# Antibody Fv variants against a dioxygenase ferredoxin subunit

The binder covers a loop-rich surface on the ferredoxin subunit of bifunctional 3-phenylpropionate/cinnamic acid dioxygenase from Pseudomonadota. This surface combines glutamates, histidines and tyrosines with nonpolar side chains and exposed backbone.

Target sequence: MAASHLVAKTTEIAEDEAKRVTVGDQQIAIFNLDGTFYATDDVCTHAYASLSEGYIEDGCVECPLHAGLFDIKTGKAKGVPVVEDIKTFPVRVEGEDIYVEV

Starting antibody Fv: VH: EVQLLESGGGLVQPGGSLRLSCAASGFISEDDDMSWVRQAPGKGLEWVSSILIGPDPTYYADSVKGRFTISRDNSKNTLYLQMNSLRAEDTAVYYCAREEYHKRKKPYQTFVWGQGTTVTVSS VL: QAVLTQPASLSASPGASASLTCTLRSGIDVEDIVFYWYQQKPGSPPQYLLRYRSDKIKQQGSGVPSRFSGSKDASANAGILLISGLQSEDEADYYCMIFNGYDLVFGGGTKLTVL

A model of the two together, with the target as the first chain:
């Protein structure tokens, strides 16, 4: 069952930036892409690395290890070396409050 | 600054075993991926094995799978390669290497190679 | 077909530029690949030079001069290491590398001669 969690303020995450948040046992990366917020698992499916720390370009994030690339909106893996998509989560913004459904 | 130093190479007969060690001087995190890469005389670089961070999954080149075992002891900052059933084609200089972690805000993660240790497999 | 192909040798004059290619096997799209480049001098271990995904995502190794740079040639499906202002100490073997799944895959290497 998914539940809505307050995880951050919009002012904490600048455009083209990300922040790792913890919900229960789950590490989640929150991305700001041109004012719209998206959420994925923070742990890369290819390597045990934090996606919130990776480079962001053209709506994609590069895993800090092994250069795996993921589409942030959809979680789709973008070819070699990654083969497994990253899980995404619905995001809702109310005022300055960012909620993630986990 | 991290420096890597391999040891345990030597002359061994076909079918023999060796255990290579790679000691880190300075700090090395249990969150670092580590690899073994070898180079036969006059030849190019060939990946041998990696151990990744987290639950320490291990991966091997087809040419060594089943014969070589990579491991690490984080309390000693040491990477190991156990090599069994050695063959003449395993003759090479063996390097250990720490793989890069490329953070958006801290791009200064250094990819580090050791100096290498020589393994010679011959009768 | 090898995953990565590099010419075995290349010669260039001091002060000129050298363009070292690393060609991907068909079926691998250069746009999806990060190329890693290493320099190796005789009797020494390899040294990291740089990696290149795009003009916005690239990293130079510590102490590596800015005259070393990476790029891609999409029409040739290849990564490129450019060395400008060649110096005699640039004479070395150069390897490209990519990740393919969990494997590290090296090219065969290019011997650069500066003469």
């Amino acid at each position: 069952m998914a539940a809505s969690h307050l995880v951050a303020k919009t002012t904490e995450i600048a455009e083209d930036e990300a922040k790792r948040v913890t919900v229960g046992d789950q590490q989640i990366a929150i991305f700001n892409l041109d004012g719209t917020f998206y959420a994925t698992d923070d742990v890369c499916t290819h390597a045990y690395a934090s996606l919130s720390e990776g480079y962001i370009e053209d709506g994609c994030v590069e895993c800090p290890l092994h250069a795996g690339l993921f589409d942030i909106k959809t979680g789709k893996a973008k070819g070699v070396p990654v083969v497994e998509d990253i899980k995404t989560f619905p995001v809702r913004v109310e005022g300055e409050d960012i909620y993630v459904e986990v | 600054e991290v420096q890597l130093l391999e040891s345990g190479g030597g002359l061994v007969q076909p079918g023999g075993s060796l255990r290579l060690s790679c000691a880190a001087s300075g700090f090395i995190s249990e969150d670092d991926d580590m690899s073994w890469v070898r180079q036969a005389p006059g030849k190019g670089l060939e990946w041998v094995s990696s151990i990744l961070i987290g639950p320490d999954p291990t991966y091997y080149a087809d040419s060594v799978k089943g014969r070589f075992t990579i491991s690490r002891d984080n309390s000693k900052n040491t990477l190991y390669l156990q090599m069994n059933s050695l063959r003449a084609e395993d003759t090479a200089v063996y390097y250990c290497a720490r793989e890069e972690y490329h953070k958006r805000k801290k791009p200064y993660q250094t990819f580090v190679w050791g100096q290498g240790t020589t393994v010679t497999v011959s009768s | 077909q090898a995953v990565l192909t590099q010419p075995a040798s290349l010669s260039a004059s001091p002060g000129a530029s050298a363009s070292l290619t690393c060609t991907l096997r068909s079926g691998i799209d250069v746009e999806d690949i990060v190329f890693y480049w290493y320099q190796q001098k005789p009797g020494s271990p390899p040294q990291y030079l740089l990696r290149y995904r795009s003009d916005k995502i690239k990293q130079q190794g510590s102490g590596v001069p800015s005259r070393f740079s990476g790029s891609k040639d999409a029409s040739a499906n290849a990564g490129i290491l450019l060395i400008s202002g060649l110096q005699s100490e640039d004479e070395a073997d150069y390897y490209c590398m990519i990740f393919n799944g969990y494997d590290l895959v090296f090219g065969g290497g290019t011997k650069l001669t500066v003469l």

All structures and binding outcomes here are computed predictions, and none is measured in an assay. Binder residues are marked HC (heavy chain) or LC (light chain), and unmarked residues belong to the target. Numbering runs sequentially along each chain. Each candidate is built on and compared with the best design so far, called the reference.

1. With LC F99Y and LC G101K, predicted binding stays about level. LC Tyr99 rests against His66 and Pro81 as the phenylalanine does. LC Lys101 turns a glancing contact into a backbone hydrogen bond to His46 and packing against Val83, while HC Lys103 loses its hydrogen bond to Tyr55. The starting design remains the reference.

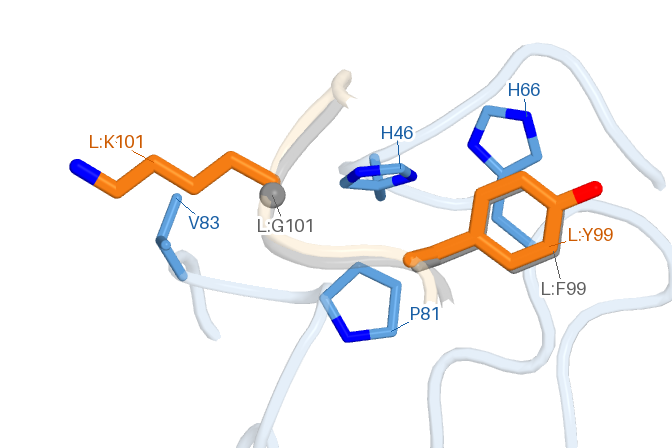
LC F99Y and LC G101K beside His46, His66, Pro81 and Val83, with old side chains gray, new ones orange and target residues blue. Here and below, any dashes link polar atoms that lie close in one sampled model; the description keeps to bonds found in a majority of the models.

2. Against the reference, LC I33M with LC I57Y is predicted to be worse. LC Met33 keeps the Val80 contact. LC Tyr57 gives up the isoleucine's packing against Tyr55, reaching Leu69 and the Glu57 backbone instead. Hydrogen bonds from LC Ser54 to Glu57 and LC Gln59 to Tyr55 disappear, so the larger ring may unsettle CDR-L2. Neither swap is kept.

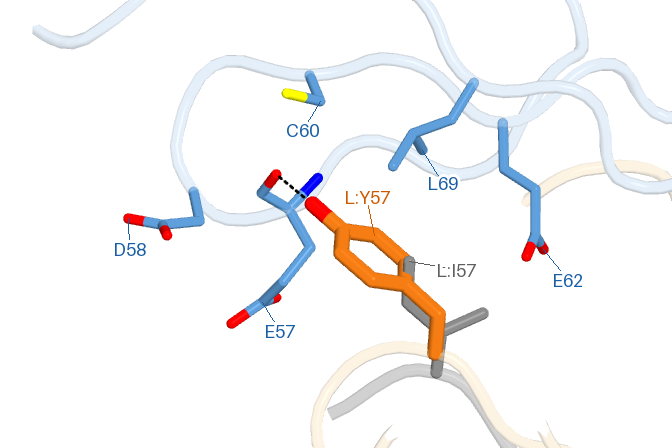
LC I57Y near target Glu57, Asp58, Cys60, Glu62 and Leu69, with the old binder laid onto the new pose.

3. Once HC Y101F and LC F99I are made, binding is expected to stay level with the reference. HC Phe101 still covers Ala49, Pro64 and Leu65 but lacks the hydroxyl that bonds to the Ser50 backbone. LC Ile99 still meets His66 and Pro81. Both that hydroxyl and the ring at LC 99 appear dispensable. The reference is unchanged.

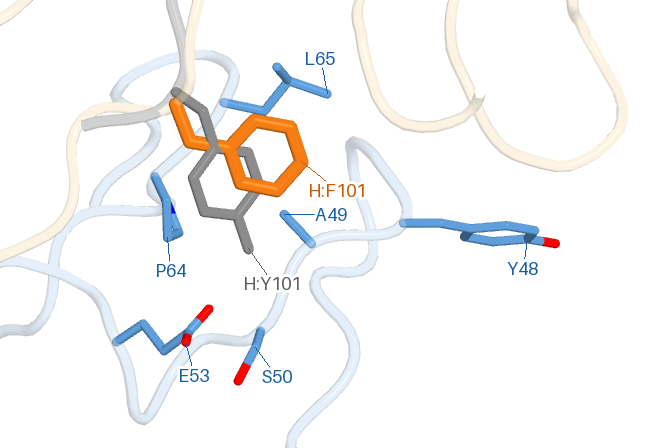
HC Y101F among target Tyr48, Ala49, Ser50, Glu53, Pro64 and Leu65.

4. Consider LC D32E with LC R53H, which worsens modelled binding. LC Glu32 gains backbone hydrogen bonds to Gly79 and Val80, where the aspartate only grazes the target. LC His53 keeps Leu69 but loses the arginine's salt bridge to Glu62 and hydrogen bond to the Ala67 backbone. A shorter, mostly neutral side chain facing an acid is the likelier cause, though the swaps are not separated. Both are dropped.

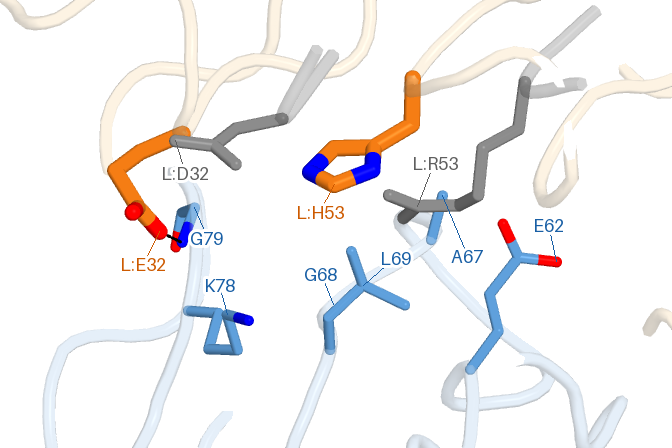
LC R53H and LC D32E with target Glu62, Ala67, Gly68, Leu69, Lys78 and Gly79.

5. The candidate carrying LC S54H and LC F99L is predicted to bind less tightly than the reference. LC His54 makes no lasting contact in place of the serine's hydrogen bond to Glu57, and LC Leu99 retains His66 but leaves Pro81. LC Ile57 and LC Gln59 also let go of Tyr55. Since LC 99 tolerates other side chains, suspicion falls mainly on the loss of serine. The reference stands.

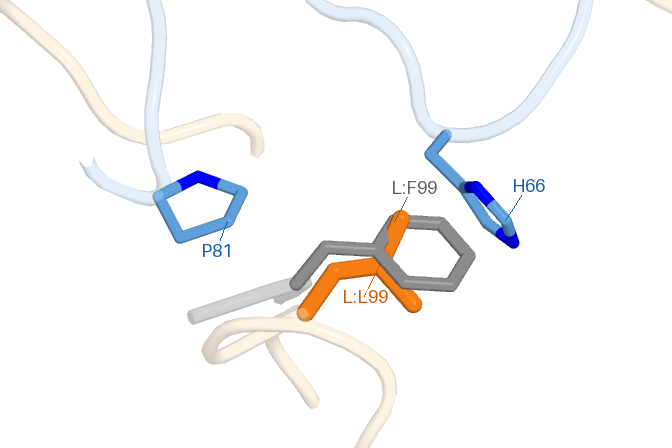
LC F99L beside target His66 and Pro81.

6. LC R51K with LC N100F is expected to leave the antibody binding less tightly. LC Lys51 preserves the salt bridge to Glu62, and LC Phe100 lies against Val80 and Pro81, where asparagine only brushes Val80. Some contact with Tyr55 is lost, but the contacts do not clearly explain the decline. The pair is set aside.

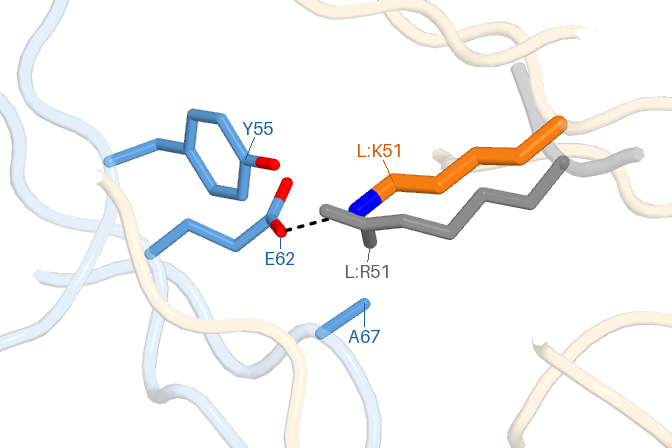
LC R51K near target Tyr55, Glu62 and Ala67.

7. Given HC L52E and HC Y101V, predicted binding rises. HC Glu52 keeps the leucine's His66 contact, adds Ala47 and hydrogen-bonds to the Tyr48 backbone. HC Val101 gives up Ala49 and Ser50 but still covers Pro64 and Leu65. A carboxylate plausibly suits the exposed backbone while a small hydrophobe suffices nearby, though neither swap can be credited alone. This candidate becomes the reference.

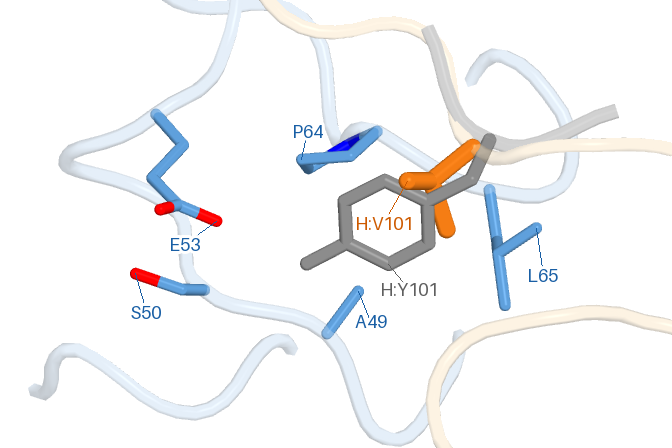
HC Y101V with target Ala49, Ser50, Glu53, Pro64 and Leu65.

8. Set against the new reference, LC I33L with LC R51L is computed to be far worse. LC Leu33 still touches Val80, whereas LC Leu51 loses the Glu62 salt bridge and makes no steady contact. HC His102 picks up a hydrogen bond to Glu62, apparently a poor substitute for the framework arginine's charge. Neither swap goes forward.

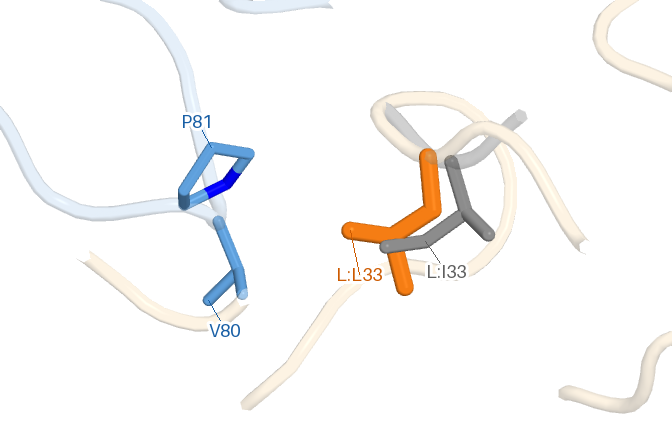
LC I33L beside target Val80 and Pro81.

9. With LC Y36A and LC G101K in place, binding is expected to decrease. LC Ala36 loses the tyrosine's faint contact with Ala67, and LC Lys101 makes the same backbone hydrogen bond to His46 that glycine now does. The lysine is tolerated in candidate 1, so the likelier cost is removing LC Tyr36, whose ring may support neighbouring binder loops. The reference holds.

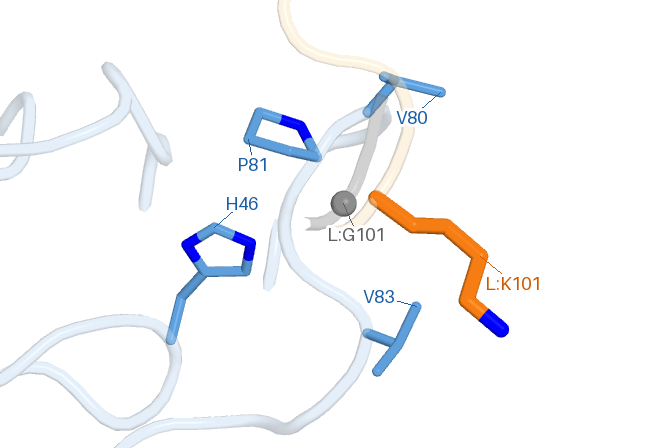
LC G101K near target His46, Val80, Pro81 and Val83.

10. Take LC F99H with LC N100D, which leaves predicted binding about the same. LC His99 keeps His66 and adds Pro81, while LC Asp100 withdraws from the asparagine's packing against Pro81. That contact passes between neighbours, which may explain the even result. The reference stays as it is.

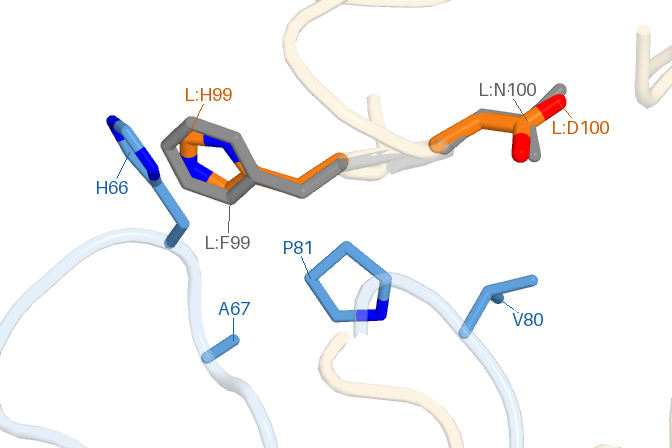
LC F99H and LC N100D with target His66, Ala67, Val80 and Pro81.

11. The candidate with LC V34Y and LC S54R is modelled as binding far less tightly than the reference. LC Tyr34 keeps the valine's Ala67 contact and adds a hydrogen bond to Glu62. LC Arg54 trades the serine's hydrogen bond to Glu57 for a salt bridge with Asp58. Contacts elsewhere with His66, Glu53 and Gly79 are lost, suggesting that the added bulk shifts the fit of both chains. Both swaps are dropped.

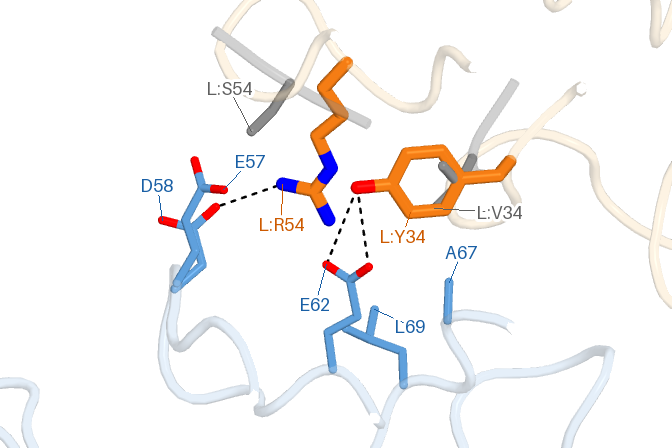
LC V34Y and LC S54R among target Glu57, Asp58, Glu62, Ala67 and Leu69.

12. HC D31W with LC I33W is predicted to leave the antibody binding less tightly. HC Trp31 removes a negative charge near Glu53 and lies against Tyr48, Ala49 and Ser50, which looks favorable. LC Trp33 keeps Val80, but LC Ile28 loses Val80 and LC Asp32 loses Gly79. Crowding in CDR-L1 may outweigh any heavy-chain gain. The reference is retained.

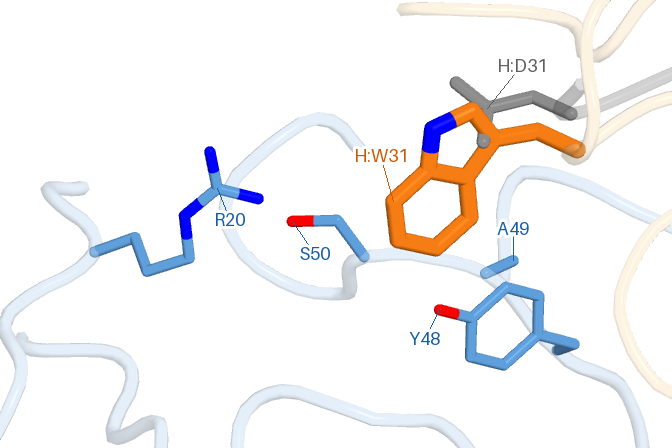
HC D31W near target Arg20, Tyr48, Ala49 and Ser50.

13. With HC E99D and LC D32Y, computed binding rises. Neither acid at HC 99 makes steady target contact in this comparison. LC Tyr32 extends the aspartate's Gly79 contact to Leu69 and Lys78, whose aliphatic portions suit an aromatic ring. That wider packing is the visible explanation, although an indirect effect of HC Asp99 remains possible. Both swaps enter the reference.

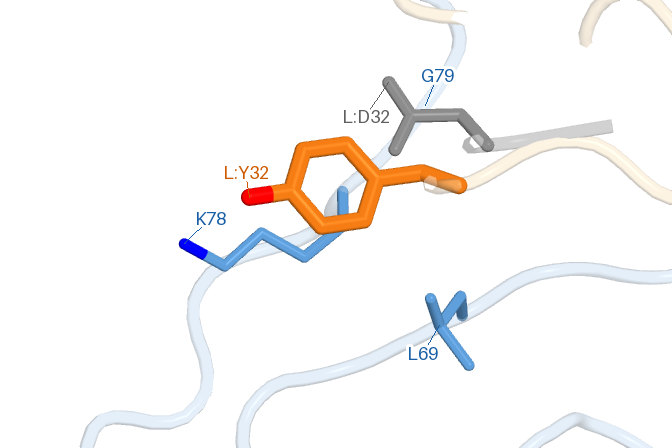
LC D32Y beside target Leu69, Lys78 and Gly79.

14. Compared with that reference, HC H102A with LC Y102N is predicted to be better. HC Ala102 sheds the histidine's packing against Pro64 but keeps the backbone hydrogen bond to it. LC Tyr102 packs against His46 and bonds to the Thr45 backbone, whereas LC Asn102 hydrogen-bonds to the His46 backbone and to His66. The compact amide seems well sized to bridge these histidines, though either swap may contribute. Both are carried forward.

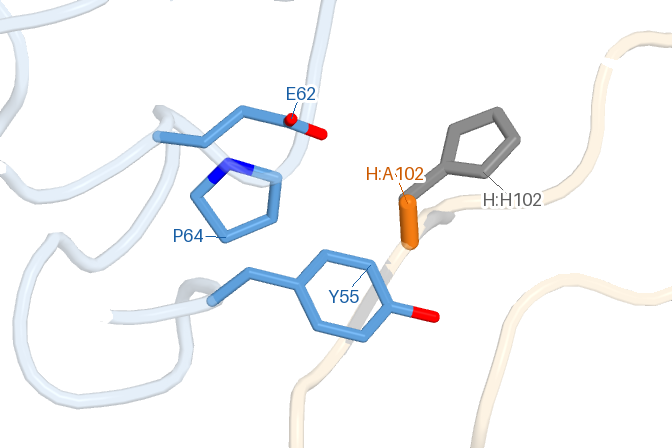
HC H102A with target Tyr55, Glu62 and Pro64.

15. Once LC R51G and LC I57T are introduced, binding is expected to fall sharply. LC Gly51 cannot form the Glu62 salt bridge, and LC Thr57 replaces packing against Tyr55 and Glu57 with a hydrogen bond to Glu57. HC Glu52 also loses its bond to the Tyr48 backbone. As in candidate 8, the missing arginine is the leading suspect. The reference is unchanged.

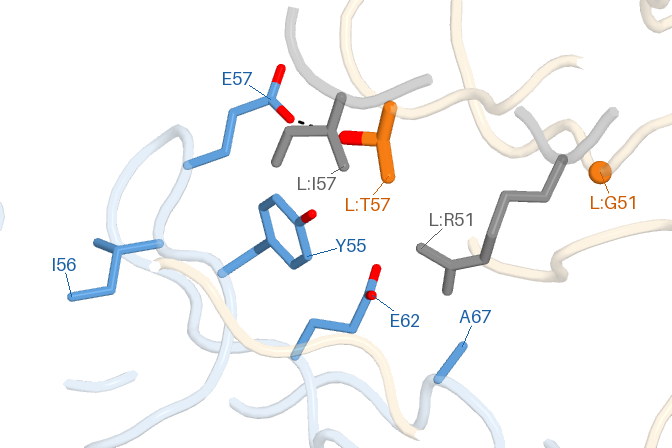
LC I57T and LC R51G near target Tyr55, Ile56, Glu57, Glu62 and Ala67.

16. Consider LC R51K with LC G101Y, which greatly worsens predicted binding. LC Lys51 scarcely reaches Glu62 here, and the salt bridge is gone. LC Tyr101 replaces the glycine's faint contacts with a backbone hydrogen bond to His46 and packing against Val83, while HC Glu52 loses Ala47 and Tyr48. Together with candidate 6, this suggests that arginine's reach and branched tip matter beyond its charge. Neither swap is kept.

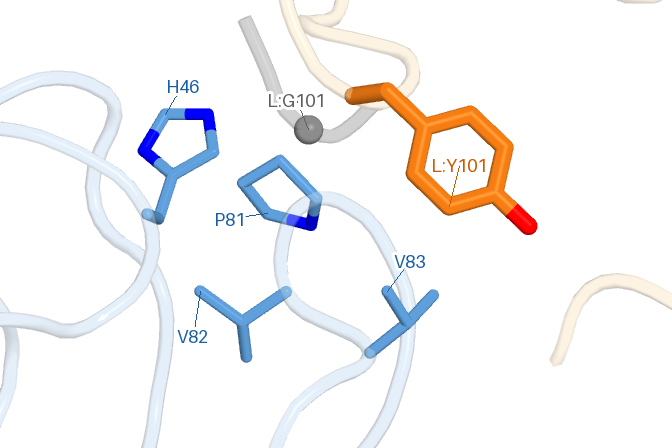
LC G101Y beside target His46, Pro81, Val82 and Val83.

The best design is candidate 14, which carries HC L52E, HC E99D, HC Y101V, HC H102A, LC D32Y and LC Y102N. It is predicted to bind far better than the start, and its interface is modelled with confidence.

Final sequence: VH: EVQLLESGGGLVQPGGSLRLSCAASGFISEDDDMSWVRQAPGKGLEWVSSIEIGPDPTYYADSVKGRFTISRDNSKNTLYLQMNSLRAEDTAVYYCARDEVAKRKKPYQTFVWGQGTTVTVSS VL: QAVLTQPASLSASPGASASLTCTLRSGIDVEYIVFYWYQQKPGSPPQYLLRYRSDKIKQQGSGVPSRFSGSKDASANAGILLISGLQSEDEADYYCMIFNGNDLVFGGGTKLTVL

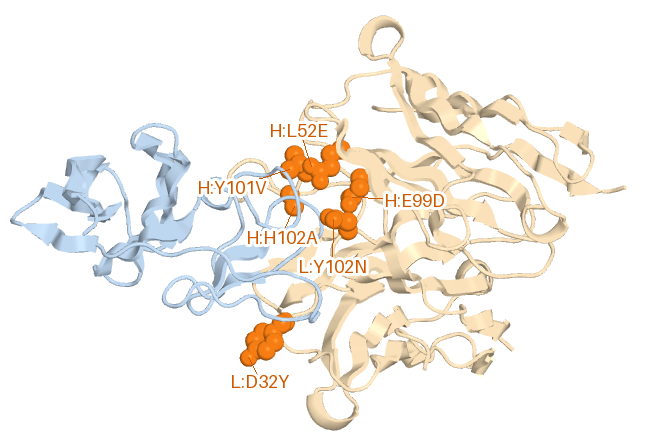
The whole final complex, with the target pale blue, the binder pale orange and side chains that differ from the start as orange spheres.

The predictions favor positive charge facing the target's glutamates: LC Arg51 and LC Arg53 at Glu62, HC Lys103 at Glu53, and HC Arg104 and HC Lys105 at Glu17. The case is strongest for LC Arg51, since every candidate replacing it fares worse. The heavy-chain trio is never varied, so its role rests on contacts alone.

They also favor hydrogen-bonding side chains near the target's histidines, with HC Glu52 at the Tyr48 backbone and LC Asn102 between His46 and His66. An aromatic ring at LC 32 suits Leu69, Lys78 and Gly79, while small residues at HC 101 and HC 102 suffice around Pro64. LC Ser54 and LC Ile57 suit the surface at Tyr55 and Glu57, and LC 99 accepts several side chains against His66.

The predictions argue against shortening either light-chain arginine, adding bulk at LC 34 or LC 54, and replacing LC Ile33, LC Tyr36 or LC Ile57. Because the swaps come in pairs, each of these preferences is an inference. Across the series, a new contact often fails to improve predicted binding when established contacts are lost with it.